Reading a nanobody interface on a bacterial ABM domain

The surface this nanobody covers on a bacterial ABM domain-containing protein joins a helical stretch to a neighbouring strand. It mixes methionines and other nonpolar side chains with positively charged lysines and arginines.

Target sequence: MNKGTITEIVEFNIMPGISDEEFIEIVNSLEEGFHKKQKGFIDTELVKGKDRQWIMIQHWESRDSVKESSRLLMREEITNDFRDMIDPKSVRMLILDKIKTWNK

Starting nanobody: QVQLQESGGGLVQAGGSLRLSCAASGNIEDFYYTGWYRQAPGKEREFVAGIVFGRTYYADSVKGRFTISRDNAKNTVYLQMNSLKPEDTAVYYCAAIDFYDSDTYWGQGTQVTVSS

Modelled complex:
């Protein structure tokens, strides 16, 4: 039982005029250059909704890990391209305790 | 348990400037959102300016005149209000959303009155 692990859900719209391929390339850079290096990071799932909506679903070992990673994300230069593509007024964030997983 | 306290409001002539401050009881870096709202008498609270993941954004009515900023060392969010107009008269509220519970925290508000 993964008691204590954290699911982070961030929903947002990307700015108009950005293609899916262009955005995915920036997320690749963010994941390789930033998230994989964060203490307590487990993985990221990127999903797309309607129009310009995207959701990042991330798993972390602790709330402290999410907190520290989020602080760095707001100021590290390597995250600038990602942050420039996001419509800031569209951002919603949920930080949730993982309770149980069912696998096939 | 996070407390936000606004200060810096007052009476000012049209065309003047004020700087509002919002002091947080916790670590301000614990918030993914910090911002300012305002409420004029008889109106609903409206968005003024915000910071999300280090990016600033503004309501159209204040863009170019107001500047939001954070000072992490002082644990404070600021709203610099320039070229003030009578329609900016309102109670200004600081708001924040932290990474732990995703609830919005509000200050008690500070009155800004712009005379013509």
């Amino acid at each position: 039982m993964n008691k204590g692990t954290i699911t982070e859900i961030v929903e947002f719209n990307i700015m108009p005029g950005i293609s899916d391929e262009e955005f995915i390339e920036i997320v690749n850079s963010l994941e390789e250059g930033f998230h994989k290096k964060q203490k307590g990071f487990i993985d990221t799932e990127l999903v797309k909704g309607k129009d310009r909506q995207w959701i990042m679903i991330q798993h972390w070992e602790s709330r402290d890990s999410v907190k520290e990673s989020s602080r760095l994300l707001m100021r590290e230069e390597i995250t600038n391209d990602f942050r420039d593509m996001i419509d800031p007024k569209s951002v919603r964030m949920l930080i949730l305790d993982k309770i149980k997983t069912w696998n096939k | 348990q996070v407390q936000l306290q606004e200060s810096g409001g007052g009476l000012v002539q049209a065309g003047g400037s004020l700087r509002l401050s919002c002091a947080a009881s916790g670590n301000i870096e614990d918030f993914y959102y910090t911002g300012w709202y305002r409420q004029a008498p008889g109106k609903e609270r409206e968005f003024v300016a915000g910071i999300v993941f280090g990016r600033t954004y503004y309501a159209d009515s204040v863009k170019g005149r107001f500047t939001i900023s954070r000072d992490n060392a002082k644990n404070t969010v600021y709203l610099q209000m320039n070229s003030l107009k009578p329609e900016d008269t309102a109670v200004y509220y600081c708001a924040a959303i932290d990474f732990y519970d995703s609830d919005t925290y509000w200050g008690q508000g500070t009155q800004v009155t712009v005379s013509s």

Residues are numbered sequentially along each chain, without an antibody numbering scheme. All structures and binding effects described here come from computation rather than experiment.

At the start, the binder's CDR1 loop pairs D30 with target K67 and R71, CDR2 sets F53 among nonpolar target residues, and CDR3 lays F99 against target S70, M74 and M93. Each round mutates the parent sequence, meaning the best design so far, and is compared with it.

1. G54S and Y57R in CDR2, with Y100F in CDR3, are predicted to be very damaging. In the parent, G54 grazes target M74 and R83, Y57 rests against target P88 and K89, and Y100 lies along target R63 and K67, hydrogen bonding to both. The variant cannot be placed reliably. An arginine beside target K89 may be repelled, but no mutation is tested alone.

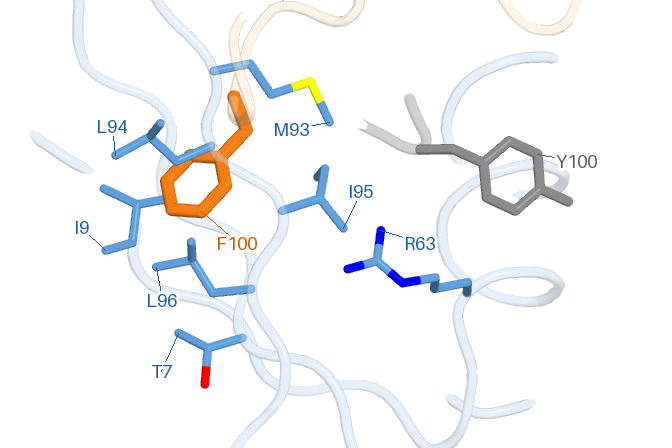
Y100F laid onto the parent's pose near target R63, M93 and I95, with the old side chain gray, the new one orange and target residues blue. Here and below, any dashes link polar atoms that lie close in one sampled model; the discussion ignores those that don't recur across predictions.

2. G54R, Y57H and Y100R make the nanobody much less likely to bind, by the model, and leave its pose uncertain. The new arginines replace residues near target R83, R63 and K67, so charge repulsion is a plausible cause, though histidine may also fit less well against target P88.

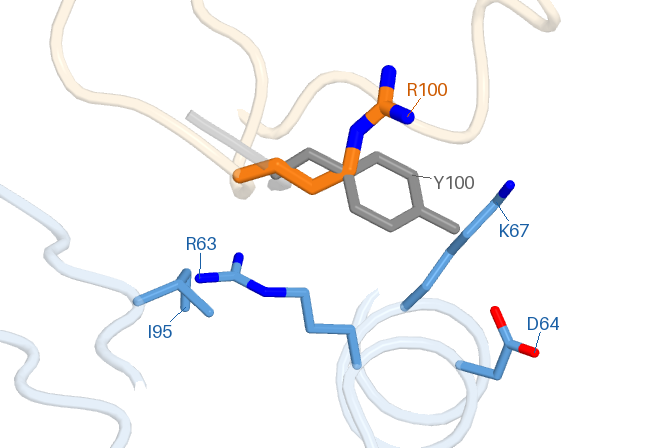
Y100R laid onto the parent's pose, with target R63, D64, K67 and I95.

3. The combination D30E, F53Y, Y100F and S102T is predicted to be harmful. The parent's F53 touches target V10, L73, M74, V91 and M93, nonpolar surroundings that may not suit an added hydroxyl. The other changes lengthen the acid paired with target K67 and R71, remove a hydroxyl at 100, and branch the serine bonded to the backbone of target M93. No dependable pose emerges to separate these effects.

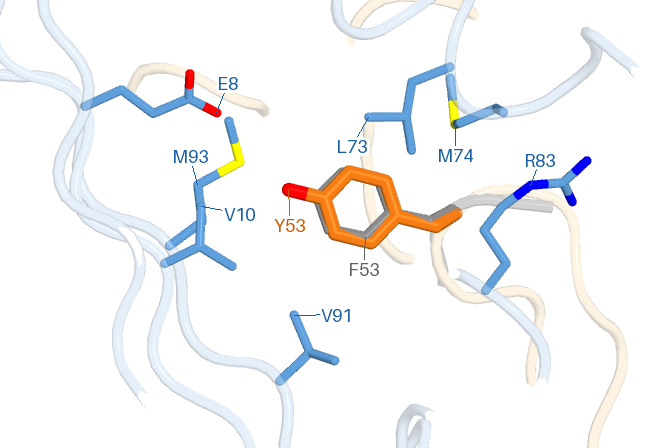
F53Y among target V10, L73, M74, V91 and M93.

4. Y32L, F53Y and Y100W together are predicted to be highly damaging. CDR1 gives up the ring that leans on target M93, position 53 again gains a hydroxyl, and a bulkier ring replaces the tyrosine beside target R63 and K67. With the binder's placement unresolved, any of these could be responsible.

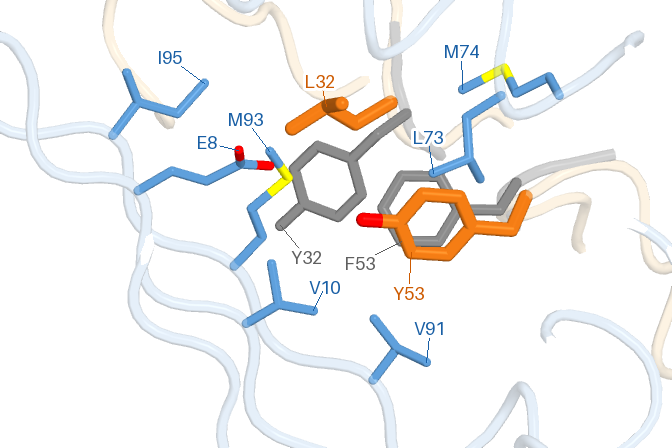
F53Y and Y32L, with target V10, L73, M74 and M93.

5. Y32K alone is predicted to be very harmful, and the model finds no convincing pose. A flexible, charged chain replaces the ring against target M93. Because nothing else changes, this points to position 32 as sensitive.

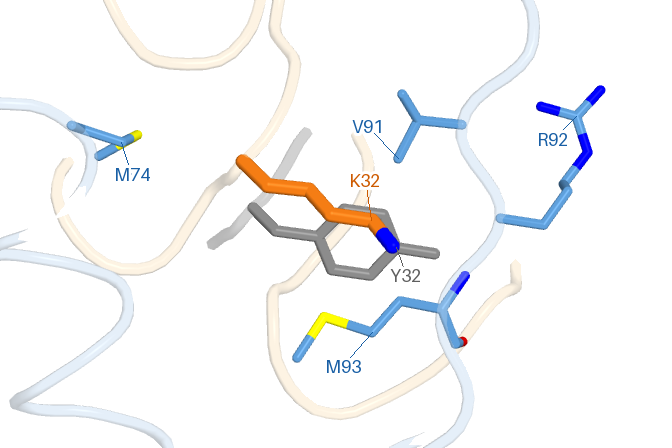
Y32K beside target M74, V91, R92 and M93.

6. With Y32R, binding is again far less likely by the model, and the pose is unsettled. Arginine's flat end evidently does not stand in for tyrosine against target M93. Both basic replacements may suffer from losing the ring and from bringing positive charge near target R92.

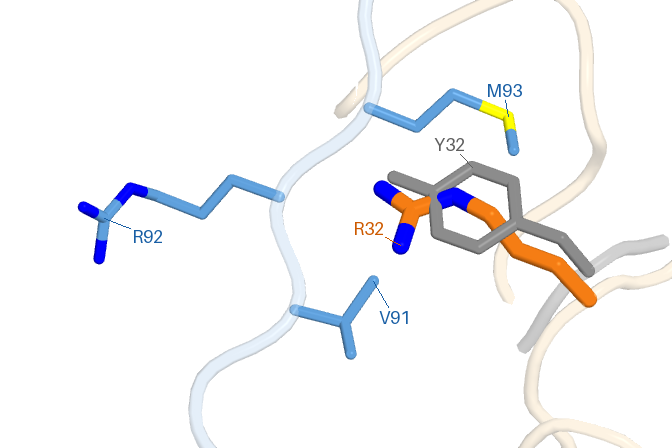
Y32R beside target V91, R92 and M93.

7. F53L and Y57F in CDR2, with I97K and T104I in CDR3, are predicted to be advantageous. L53 gives up phenylalanine's nonpolar contacts, keeps its backbone hydrogen bond to target R83 and now lies against that residue. F57 still meets target P88 and K89, so that contact needs no hydroxyl. Neither K97 nor I104 touches the target consistently, and binder D30 loses its packing with target K67. These contacts do not explain the gain. All four mutations enter the parent sequence.

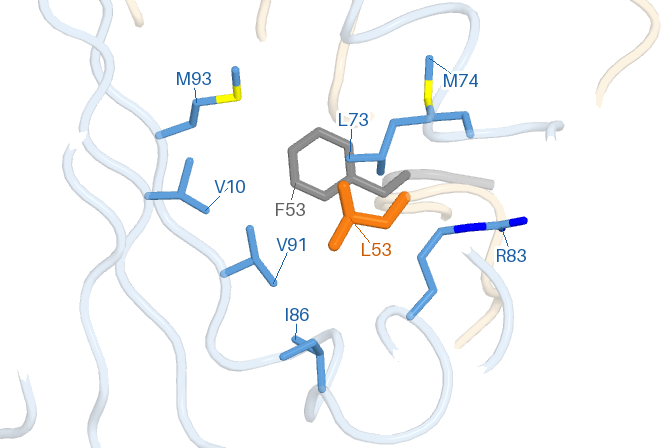
F53L, with target V10, L73, M74, R83 and M93.

8. D98E, in CDR3, is predicted to be damaging. Neither acid makes a lasting target contact. Elsewhere, binder L53 trades packing with target R83 for V91, and binder Y100 reaches target I95. The longer side chain may act indirectly, through loop shape.

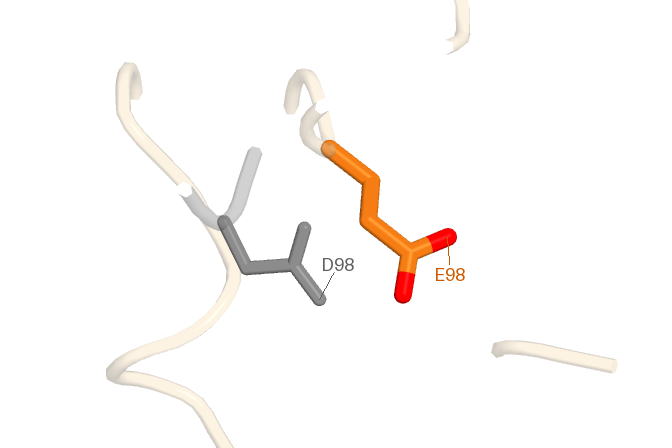
D98E, with no target residue close enough to be drawn.

9. After N27K in CDR1, R55N in CDR2 and S102A in CDR3, the design is less likely to bind, by the model. N55 hydrogen bonds to target R83 and relieves a meeting of like charges, but arginine's salt bridge to target D84 is gone. Positions 27 and 102 lose faint contacts with target R71 and L94. Binder L53 leaves target R83 for M74, and binder D30 regains packing with target K67. The new bonds apparently do not offset the losses.

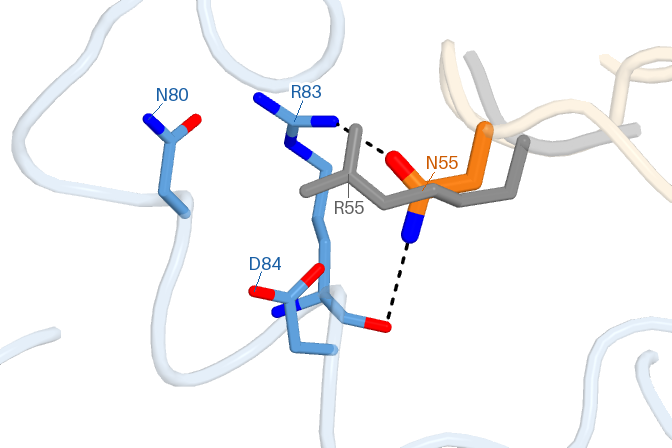
R55N beside target N80, R83 and D84.

10. S102P is predicted to be tolerated, with essentially no change. Proline brushes target L94 just as serine does, and binder Y100 gains contact with target I95. The serine hydroxyl seems dispensable here, but the parent sequence stays as it is.

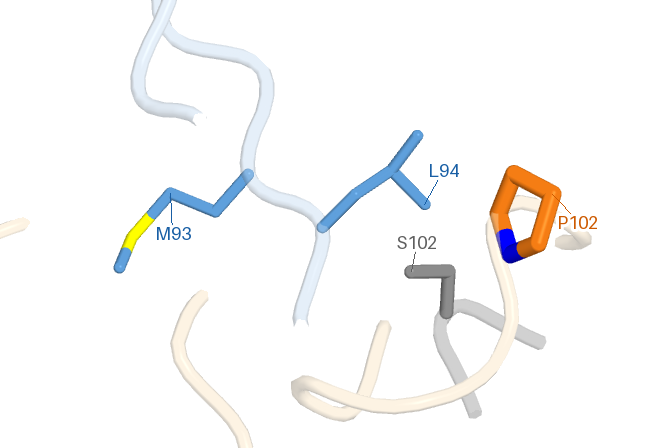
S102P near target M93 and L94.

11. Y33F in CDR1, V52L in CDR2 and D101Q in CDR3 are predicted to be helpful. The longer L52 keeps valine's contacts with target P88 and V91 and adds M74. Position 33 still has no persistent contact, while Q101 skims target L94. The pose shifts: binder L53 moves from target R83 to S70 and M74, binder R55 stops packing against target R83, and framework F47 meets target K89. Better nonpolar coverage may account for the gain, although no mutation is isolated. All three are carried forward.

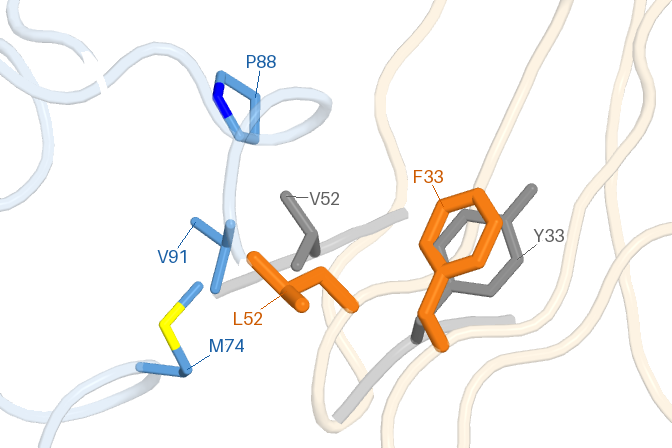
V52L and Y33F, with target M74, P88 and V91.

12. A large loss follows F57Q, K97L and F99I, which are predicted to be very damaging. In the shifted parent, K97 lies along target R92 and hydrogen bonds to the backbone of target K89 and V91, bonds a leucine side chain cannot make. The mutations also remove the F57 ring from target P88 and K89 and the F99 ring from target K67, M93 and I95. No trustworthy pose remains.

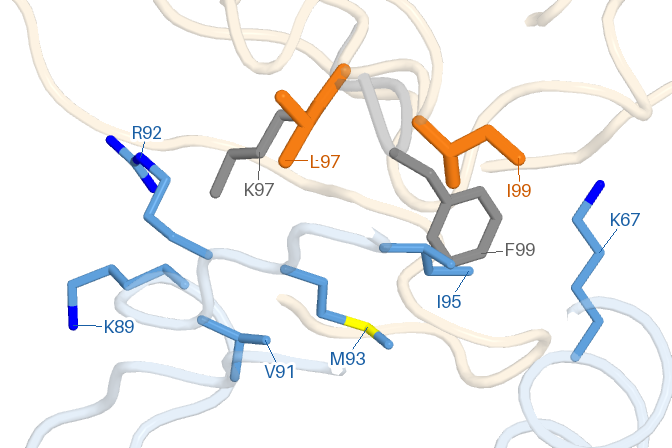
F99I and K97L laid onto the parent's pose, with target K67, K89, V91, R92, M93 and I95.

13. S102P, now made in the shifted parent, is predicted to be advantageous and is kept. Serine only grazes target R92 and L94, whereas P102 hydrogen bonds to target R92 through its own backbone. Binder F57 also exchanges target K89 for M74. Proline may hold CDR3 in a shape that suits this pose. Comparison with round 10 shows that a mutation's predicted value depends on its background.

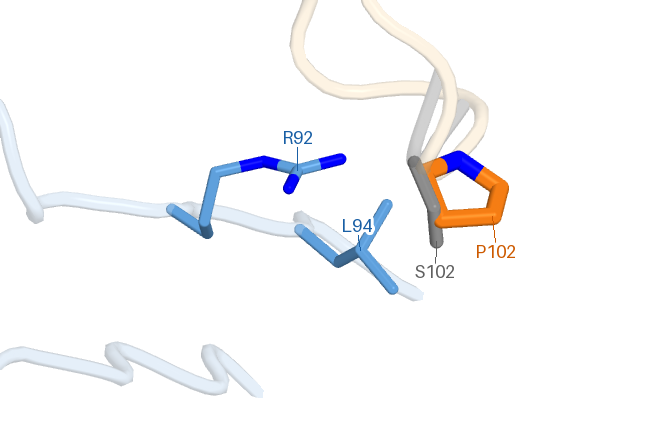
S102P near target R92 and L94.

14. L52V, L53F, G54D and Y100I leave the nanobody much less likely to bind, by the model. The first two restore the starting residues where the leucines now cover target M74. G54D adds charge at a position without a regular contact, and Y100I replaces the residue bonded to target K67. The variant has no reliable placement, so the cause stays open.

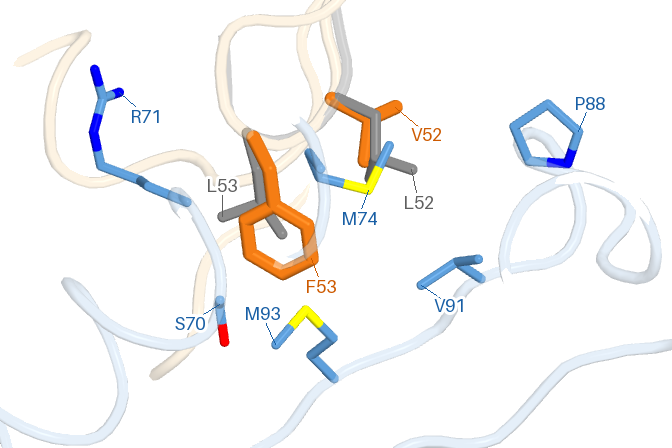
L53F and L52V laid onto the parent's pose, with target S70, M74, P88 and V91.

15. K97I, F99W and D103W, all in CDR3, are predicted to be strongly harmful. W99 keeps phenylalanine's contacts, including a backbone-to-backbone hydrogen bond with target I95, and adds target S70, while binder Y100 gains target R63. However, I97 loses lysine's bonds to the backbone of target K89 and V91 and only brushes R92. W103 loses a faint contact with target R92, binder P102 loses its bond there, and binder F57 leaves target M74. Extra packing seemingly cannot replace the hold on the strand.

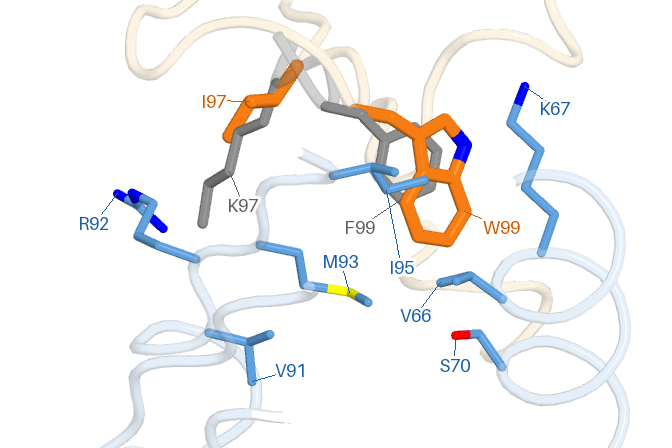
F99W and K97I, with target K67, S70, V91, R92, M93 and I95.

16. The set L52R, L53Y, R55G and F99Y is predicted to be severely damaging and yields no credible pose. In the parent, L52, L53 and R55 all touch target M74, and R55 also bonds to its backbone. Adding charge and bulk while deleting a side chain probably disrupts this cluster. The new hydroxyl at 99, near target M93 and I95, may contribute.

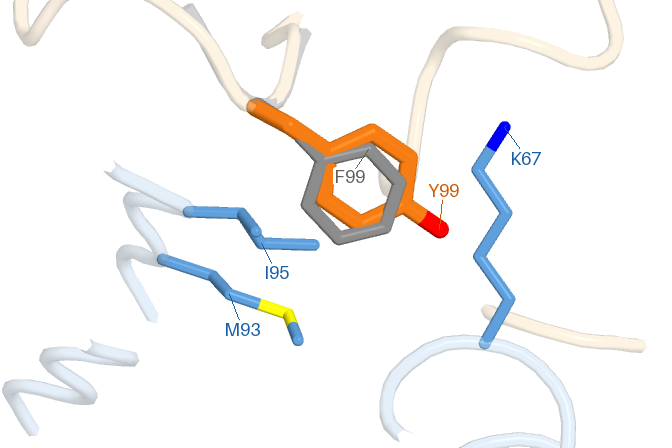
F99Y beside target K67, M93 and I95.

17. Y32F, R55K, D98G and Y100F are predicted to be very harmful. In the parent, Y32 lies against target R92 and M93 and bonds to the M93 backbone, R55 bonds to the target M74 backbone, and Y100 bonds to target K67. Removing hydroxyls and shortening the basic side chain could break these bonds, while glycine at 98, where aspartate just reaches target M93, could loosen CDR3. The pose is too uncertain to tell.

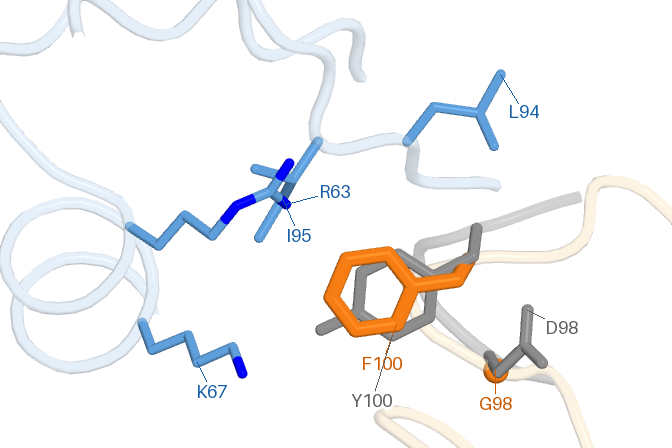
Y100F and D98G laid onto the parent's pose, with target R63, K67, L94 and I95.

The best design is the parent sequence from round 13, carrying Y33F, V52L, F53L, Y57F, I97K, D101Q, S102P and T104I. It is far more likely to bind than the start, by the model, although its predicted interface is only moderately certain.

Final nanobody: QVQLQESGGGLVQAGGSLRLSCAASGNIEDFYFTGWYRQAPGKEREFVAGILLGRTFYADSVKGRFTISRDNAKNTVYLQMNSLKPEDTAVYYCAAKDFYQPDIYWGQGTQVTVSS

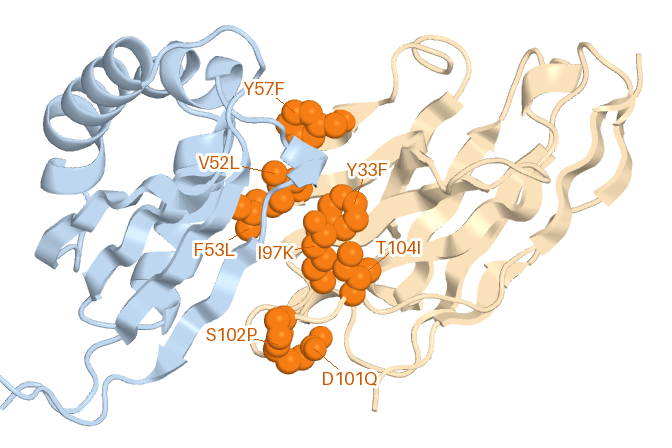
The whole final complex, with the target pale blue, the binder pale orange and side chains that differ from the start as orange spheres.

The predictions favor nonpolar cover for target M74, P88 and V91, supplied by binder leucines at 52 and 53 and phenylalanine at 57, with R55 bonding to the target M74 backbone. Along the target strand, they favor tyrosine at binder 32 against M93, lysine at 97 to reach the K89 and V91 backbone, and phenylalanine at 99 against M93 and I95. Binder P102 and I104 meet target R92, and binder Y100 bonds to target K67. Much of this support comes from grouped mutations, while the preferences at 32, 98 and 102 rest on single ones.

The predictions argue against lysine or arginine at binder 32 and glutamate at 98. Less directly, they discourage tyrosine at 53, nonpolar replacements for K97 and any tested change to Y100. Positive charge near this basic surface is risky, but the final design accommodates it where the side chain finds target backbone to bond with.